Designing a minibinder against a nuclear transport factor 2 family protein

The target was a nuclear transport factor 2 family protein from the Rhizobium/Agrobacterium group.

Target sequence: MTERQSILEPVAKQLDAYNAKNIEAFMEQWAPDCRIYAFPDTLLADGTAEIRSRHIERFREPDLHGRLIARHITGNMVTDIECVTRNFPEGKGEIDVLCLYEIERGKIARAWFKMGEKRLLG

Starting binder: GITREEAEELFERRLRRALGTKNARFKLRQVREIRRLFRRGASPEEILEAKRRLQKRLSGPQEMLLDTFANFFIAAIRAE

In silico complex, binder last:
């Protein structure tokens, strides 16, 4: 596996698992000391237990789906541009998301998300 | 999942870490409201409805933090 492939693979696998709502496959892609932030610096989840708890609830959303628009690699970082379908409390909708993933030793060590405007599809 | 005591402890730790940014102060009231509902025995559905109402005044990182704490509390309730 090339260095480039080892950077891209955990991000691709985590998106596949997210779209399958497969929490075990999803969690396999995260480093033990992983963190999730709302861009730029708001800590949302710290460590695998918190990331798991956050995503178990997210994976209950029947229409959950992250559509990949673009993916780029810069060093050990992957940038994804996604359009995510969510079941928001006020109804089904879409939201554009900037996703940054920092990869260490073949796992996602940190991620940052910046949300665009919500669009209800109802 | 997690117990109610674990959820409270997680909330306290996460709140302390979040206060290290300027945005944390503005999220405190809405997140505390969700905690108050949790402590009073709210159902997951009640917490989700409160989240919908409270998130209308929030955007960006503040909204994401509210969503995250609501999910922590809901996970604790569902694990009972």
């Amino acid at each position: 596996m090339t260095e480039r492939q080892s950077i891209l693979e955990p991000v691709a696998k985590q998106l596949d698992a997210y779209n399958a709502k497969n929490i075990e496959a999803f969690m396999e892609q995260w480093a033990p000391d992983c963190r999730i932030y709302a861009f730029p610096d708001t800590l949302l989840a710290d460590g695998t237990a918190e990331i798991r708890s956050r995503h178990i609830e997210r994976f209950r959303e029947p229409d959950l789906h992250g559509r990949l628009i673009a993916r780029h690699i810069t060093g050990n970082m992957v940038t994804d541009i996604e359009c995510v379908t969510r079941n928001f409390p006020e109804g089904k909708g879409e939201i554009d998301v900037l996703c940054l993933y920092e990869i260490e030793r073949g796992k996602i060590a940190r991620a940052w998300f910046k949300m665009g405007e919500k669009r209800l599809l109802g | 999942g997690i117990t109610r005591e674990e959820a409270e402890e997680l909330f306290e730790r996460r709140l302390r870490r979040a206060l290290g940014t300027k945005n944390a102060r503005f999220k405190l009231r809405q997140v505390r409201e969700i905690r108050r509902l949790f402590r009073r025995g709210a159902s997951p559905e009640e917490i989700l409805e409160a989240k919908r109402r409270l998130q209308k005044r929030l955007s960006g990182p503040q909204e994401m933090l509210l969503d995250t704490f609501a999910n922590f509390f809901i996970a604790a309730i569902r694990a009972e």

All structures and binding outcomes here were computed, and none was checked by experiment.

Introducing p.Leu10Ile+p.Thr68Ser was predicted to raise binding. In helix 1, Ile10 lay against the target's Glu50 as leucine had. In helix 4, Thr68 had packed against and hydrogen-bonded to the target's Arg54, whereas the smaller Ser68 bonded to the backbone of Leu44. Neither edit could be credited alone, and the pair became the template.

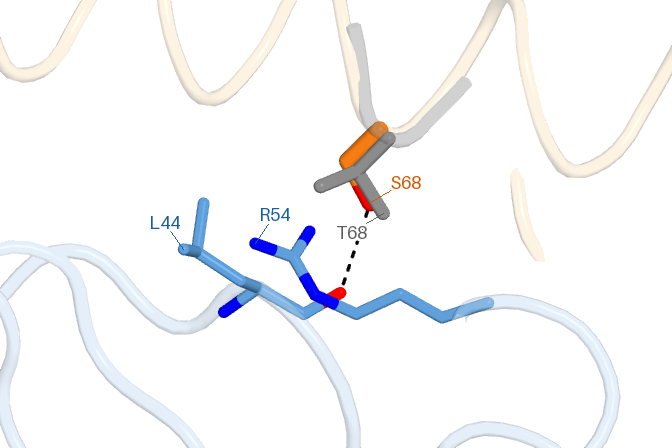
Binder edit p.Thr68Ser with target Leu44 and Arg54, showing the old side chain in gray, the new in orange and target residues in blue. The close-ups each come from a single predicted structure, whose polar contacts are dashed; the description keeps to bonds found in a majority of the models.

In the p.Arg14Trp variant, predicted recognition of the target was far poorer. Arg14, in helix 1, had rested on the target's Leu43, hydrogen-bonded to the Leu44 backbone and formed a salt bridge with Glu50. Tryptophan offers bulk without charge, which may explain why no reliable complex emerged.

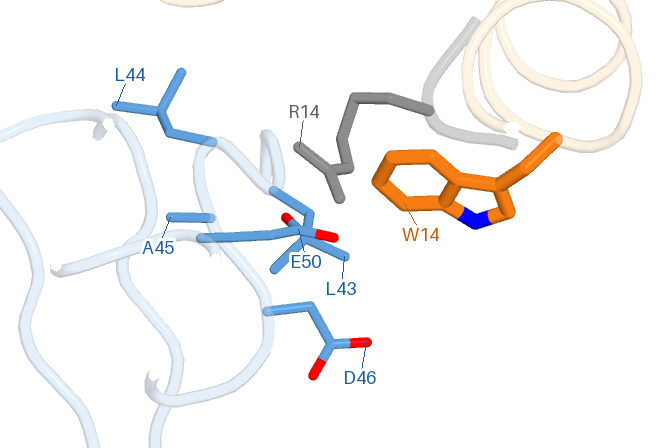
Edit p.Arg14Trp, laid onto the template's pose, with target Leu43, Leu44, Asp46 and Glu50.

With p.Ile10Leu+p.Lys27Phe+p.Ser68Thr, the binder was expected to bind far less tightly, and its placement became uncertain. Two edits merely restored starting residues that had supported a complex, so suspicion fell on Phe27 in helix 2. Lys27 had made no steady target contact, leaving the cause unclear.

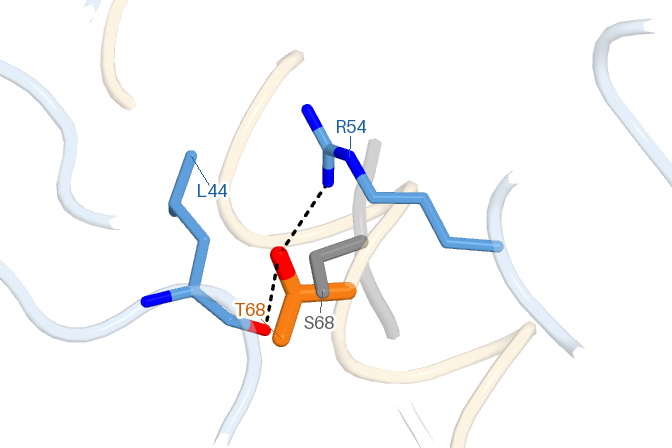
Edit p.Ser68Thr with target Leu44 and Arg54.

Introducing p.Arg52Tyr+p.Ile74Leu+p.Arg78Lys left predicted binding about the same. Tyr52, in helix 3, kept arginine's contact with the target's Pro89 but lost Glu90. The conservative helix 4 edits preserved more: Leu74 still lay against the target's Glu57, and Lys78 kept the salt bridge to it. Ser68 switched its hydrogen bond to the target's Arg54. The template stayed unchanged.

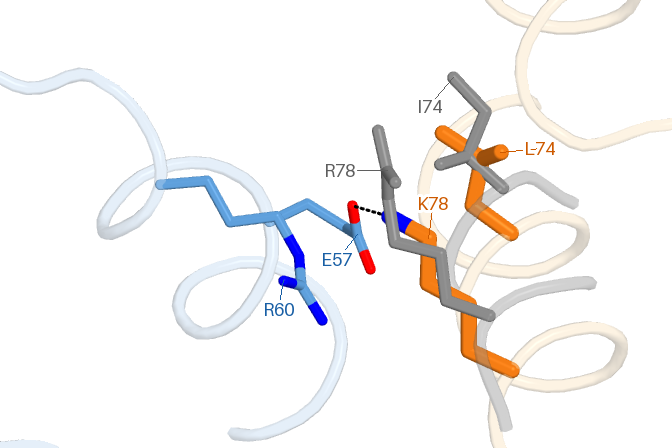
Edits p.Arg78Lys+p.Ile74Leu with target Glu57 and Arg60.

In the p.Phe72Glu+p.Ala75Asp variant, modelled recognition was much poorer, with no dependable pose. In helix 4, Phe72 had covered the target's Glu50 and Ser53, and Ala75 had touched Glu57. Lost aromatic packing or repulsion from those glutamates could have been responsible, but this variant could not separate the edits.

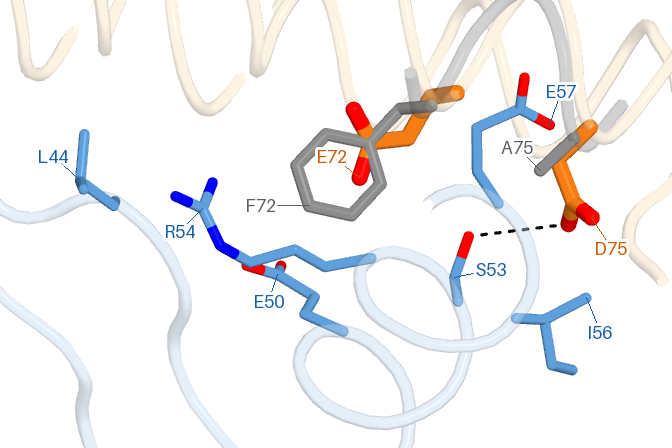
Edits p.Phe72Glu+p.Ala75Asp with target residues including Glu50, Ser53 and Glu57.

With p.Lys51Arg+p.Asp67Leu, the binder was expected to bind much less tightly and could not be placed with confidence. Lys51, in helix 3, had only grazed the target's Pro89, while Asp67, in helix 4, had paired with the target's Arg58. Losing that salt bridge seemed the likelier cause, though it was not tested alone.

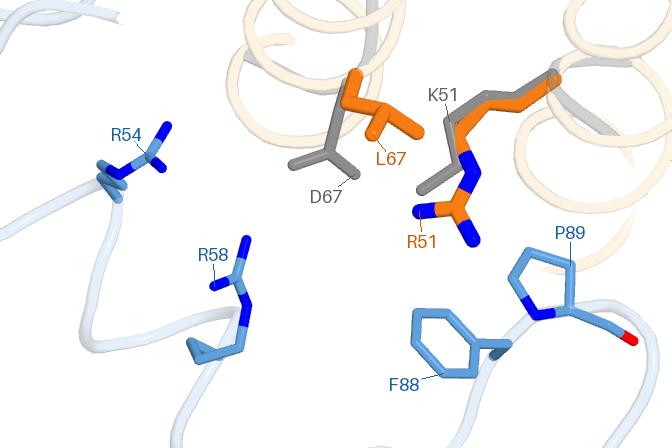
Edits p.Asp67Leu+p.Lys51Arg, laid onto the template's pose, with target Arg54, Arg58, Phe88 and Pro89.

Introducing p.Arg14Leu sharply lowered predicted binding and left no convincing complex. Leucine might have packed against the target's Leu43, but it could replace neither arginine's hydrogen bond nor its pairing with Glu50. Tryptophan's bulk was therefore unlikely to be the whole problem earlier.

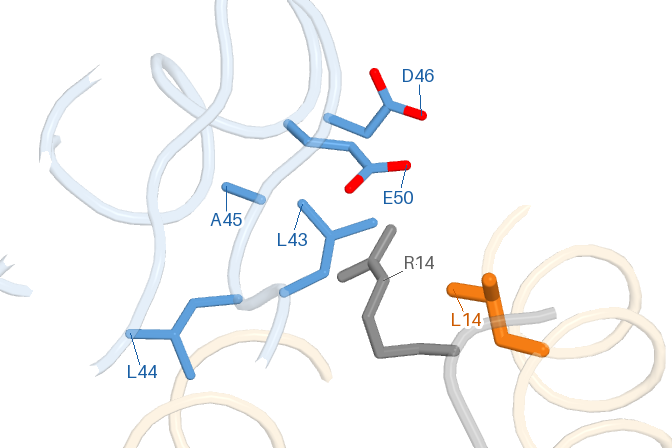
Edit p.Arg14Leu, laid onto the template's pose, with target Leu43, Leu44, Asp46 and Glu50.

In the p.Ile10Tyr+p.Ile74His+p.Ala75Arg variant, predicted recognition was far poorer, and no trustworthy pose remained. Ile10 had lain against the target's Glu50, and Ile74 and Ala75 against Glu57. Larger, more polar replacements may have crowded the interface, but no single edit could be blamed.

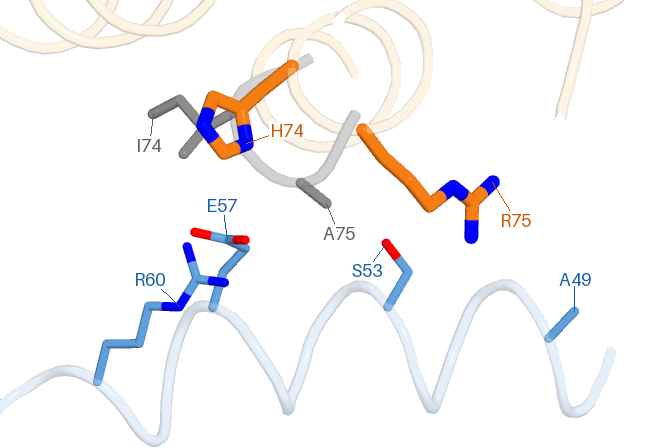
Edits p.Ala75Arg+p.Ile74His with target Ala49, Ser53, Glu57 and Arg60.

With p.Arg14Tyr+p.Gln55Val, the binder was expected to bind far less tightly, again without a settled pose. Gln55, in helix 3, had only brushed the target's Glu90 and Lys118. Given the single edits at position 14, losing arginine's salt bridge to the target's Glu50 was probably enough.

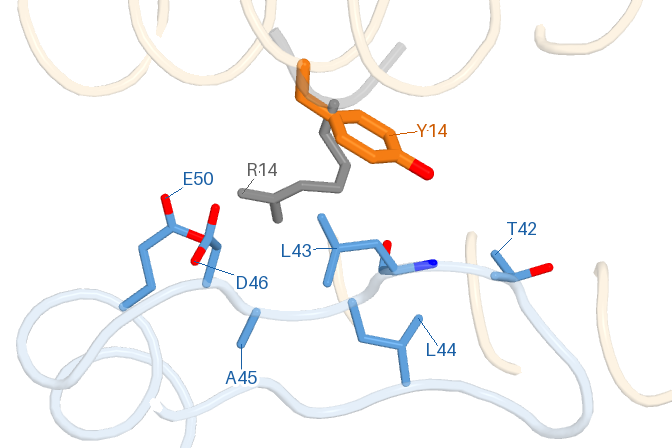
Edit p.Arg14Tyr, laid onto the template's pose, with target residues including Leu43, Leu44 and Glu50.

Introducing p.Met64Phe+p.Leu65Tyr greatly lowered predicted binding and gave no reliable complex. In helix 4, Met64 had nestled against Ala38, Leu44 and Met115 on the target's strands, with Leu65 on Thr42. This largely hydrophobic patch may suit flexible aliphatic chains better than a pair of rigid rings.

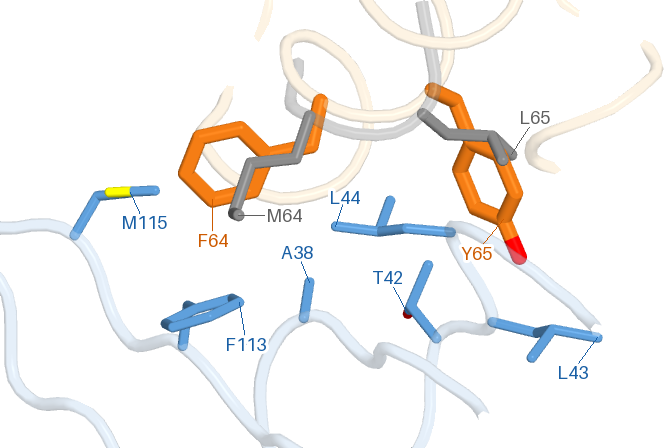
Edits p.Met64Phe+p.Leu65Tyr with target Ala38, Thr42, Leu44, Phe113 and Met115.

In the p.Leu48Ile variant, modelled recognition was essentially intact. Leu48, in helix 3, had just reached the target's Pro89, and isoleucine packed against it more fully. The binder's Pro61 also picked up the target's Ala38, but these contacts brought no clear benefit, and the edit was not kept.

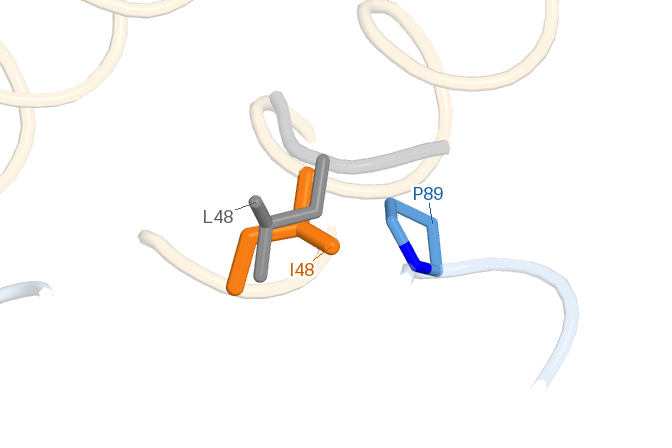
Edit p.Leu48Ile with target Pro89.

With p.Ala75Asp, the binder was expected to bind far more tightly. Alanine had simply touched the target's Glu57, whereas aspartate packed against Ser53 and hydrogen-bonded to it. A short carboxylate is a good partner for a serine hydroxyl, and this bond probably helped anchor helix 4. Ser68 also moved its bond to the target's Arg54, though that shift had occurred before without a gain. This variant became the template, and it implicated Glu72 in the earlier loss with p.Phe72Glu+p.Ala75Asp.

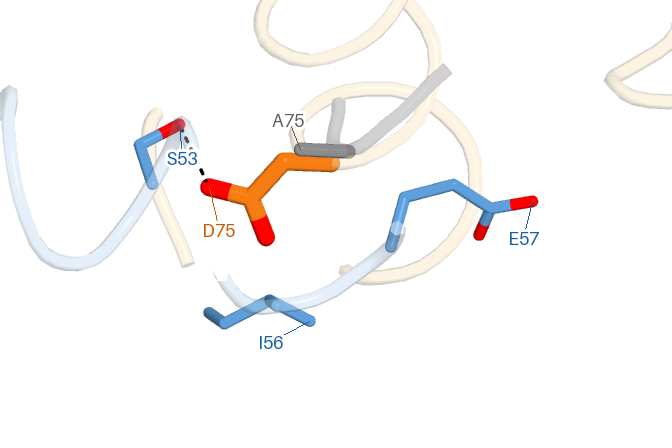
Edit p.Ala75Asp with target Ser53, Ile56 and Glu57.

Introducing p.Arg14Met+p.Ile74Glu steeply lowered predicted binding, leaving the pose unresolved. Methionine retained some of arginine's reach toward the target's Leu43 and Leu44 but had no charge for Glu50. Glu74 also put an acid where isoleucine had lain against the target's Glu57, so both edits may have contributed.

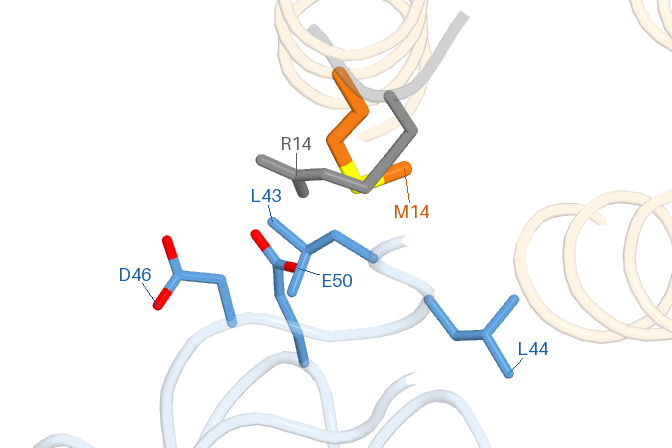
Edit p.Arg14Met, laid onto the template's pose, with target Leu43, Leu44, Asp46 and Glu50.

In the p.Gln62Ala+p.Asp75Ala variant, predicted recognition was much poorer. Position 62, in helix 4, made no steady target contact either way. Ala75 lost the hydrogen bond to the target's Ser53, and the binder's Asn71 lost its packing and backbone bond with the target's Arg54. This supported the idea that Asp75 held this stretch of helix in place.

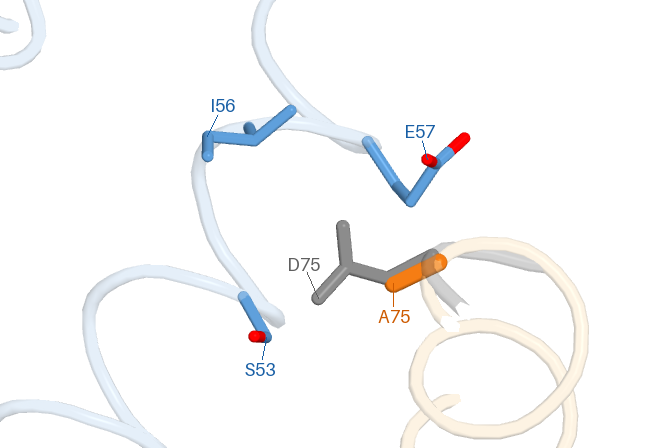
Edit p.Asp75Ala with target Ser53, Ile56 and Glu57.

With p.Arg14Phe, the binder was expected to bind far less tightly. It took up a different pose, with Phe14 against target residues Asp96 to Leu98 and Lys114 to Gly116, instead of Leu43, Leu44 and Glu50. Arginine's charge pairing apparently helped specify where the binder sat.

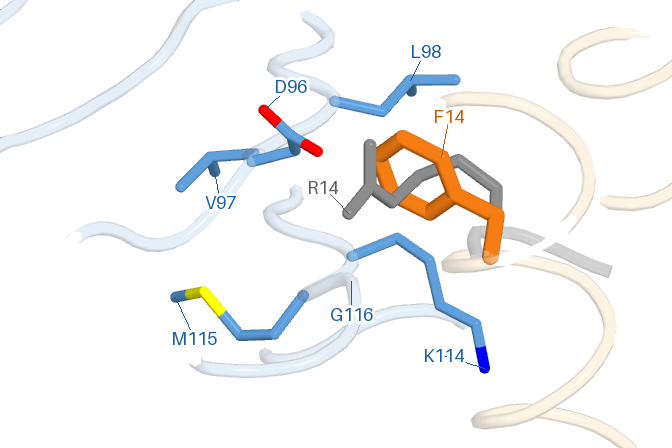
Edit p.Arg14Phe, with the old binder laid onto the new pose, beside target Asp96 to Leu98 and Lys114 to Gly116.

Introducing p.Leu19His+p.Leu28Met+p.Gln62Ala raised predicted binding. These positions, in a loop, helix 2 and helix 4 respectively, had no steady target contact before or after. The binder's Lys27 gained a hydrogen bond to the target's Thr42, suggesting an indirect effect that could not be assigned to one edit. All three were carried into the template.

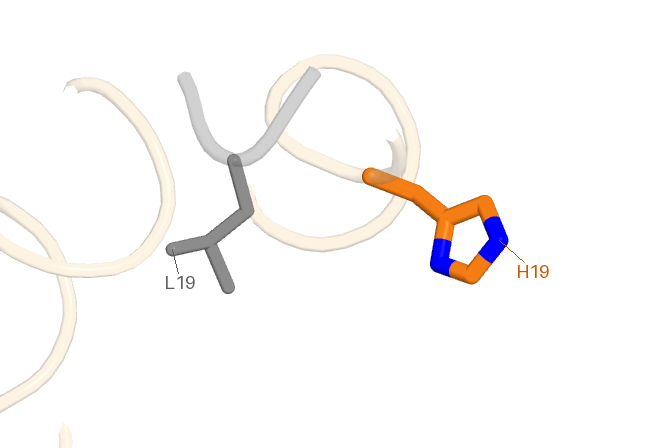
Edit p.Leu19His, with the old binder laid onto the new pose and no target residue close enough to draw.

In the p.Leu66Phe variant, modelled recognition was far poorer. Neither side chain at this helix 4 position steadily touched the target, but the bond from Lys27 to the target's Thr42 disappeared. The ring may have disturbed the binder's own packing, though the contacts did not fully explain so large a loss.

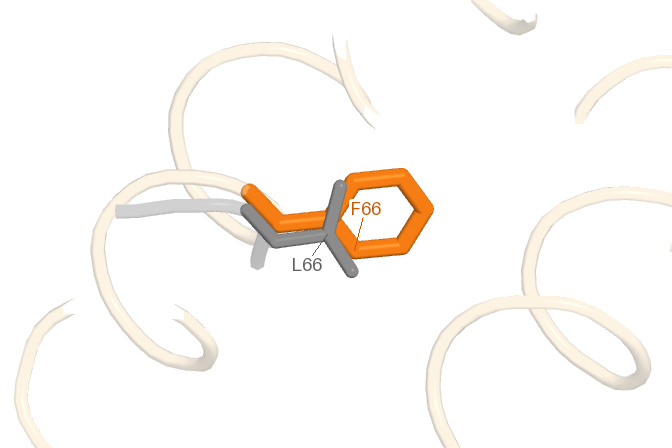
Edit p.Leu66Phe, with no target residue close enough to draw.

The best design was thus p.Leu10Ile+p.Leu19His+p.Leu28Met+p.Gln62Ala+p.Thr68Ser+p.Ala75Asp, with a confidently modelled interface and far better predicted binding than the start.

Final binder: GITREEAEEIFERRLRRAHGTKNARFKMRQVREIRRLFRRGASPEEILEAKRRLQKRLSGPAEMLLDSFANFFIDAIRAE

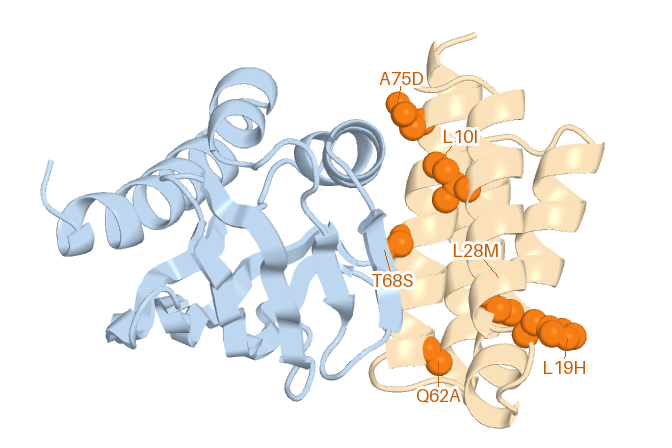
The final complex, with the target pale blue, the binder pale orange and side chains differing from the start as orange spheres.

For this target, the predictions most clearly favored two binder residues: Arg14, paired with the target's Glu50 beside Leu43, and Asp75, hydrogen-bonded to the target's Ser53. Evidence from combined edits also favored aliphatic Met64 and Leu65 on the patch around the target's Leu44, an acid at 67 for Arg58, and aromatic Phe72 over Glu50 and Ser53. The target's Glu57 was well served by a branched hydrophobic residue at 74 and either arginine or lysine at 78, while the contacts to Pro89 tolerated some change. The best model also had Ile10 against the target's Glu50, Ser68 bonded to Arg54 and Lys27 bonded to Thr42.

The predictions argued against hydrophobic or aromatic replacements for Arg14, alanine at 75 and phenylalanine at 66. Less certainly, they disfavored acids at 72 or 74 and rings at 27, 64 or 65.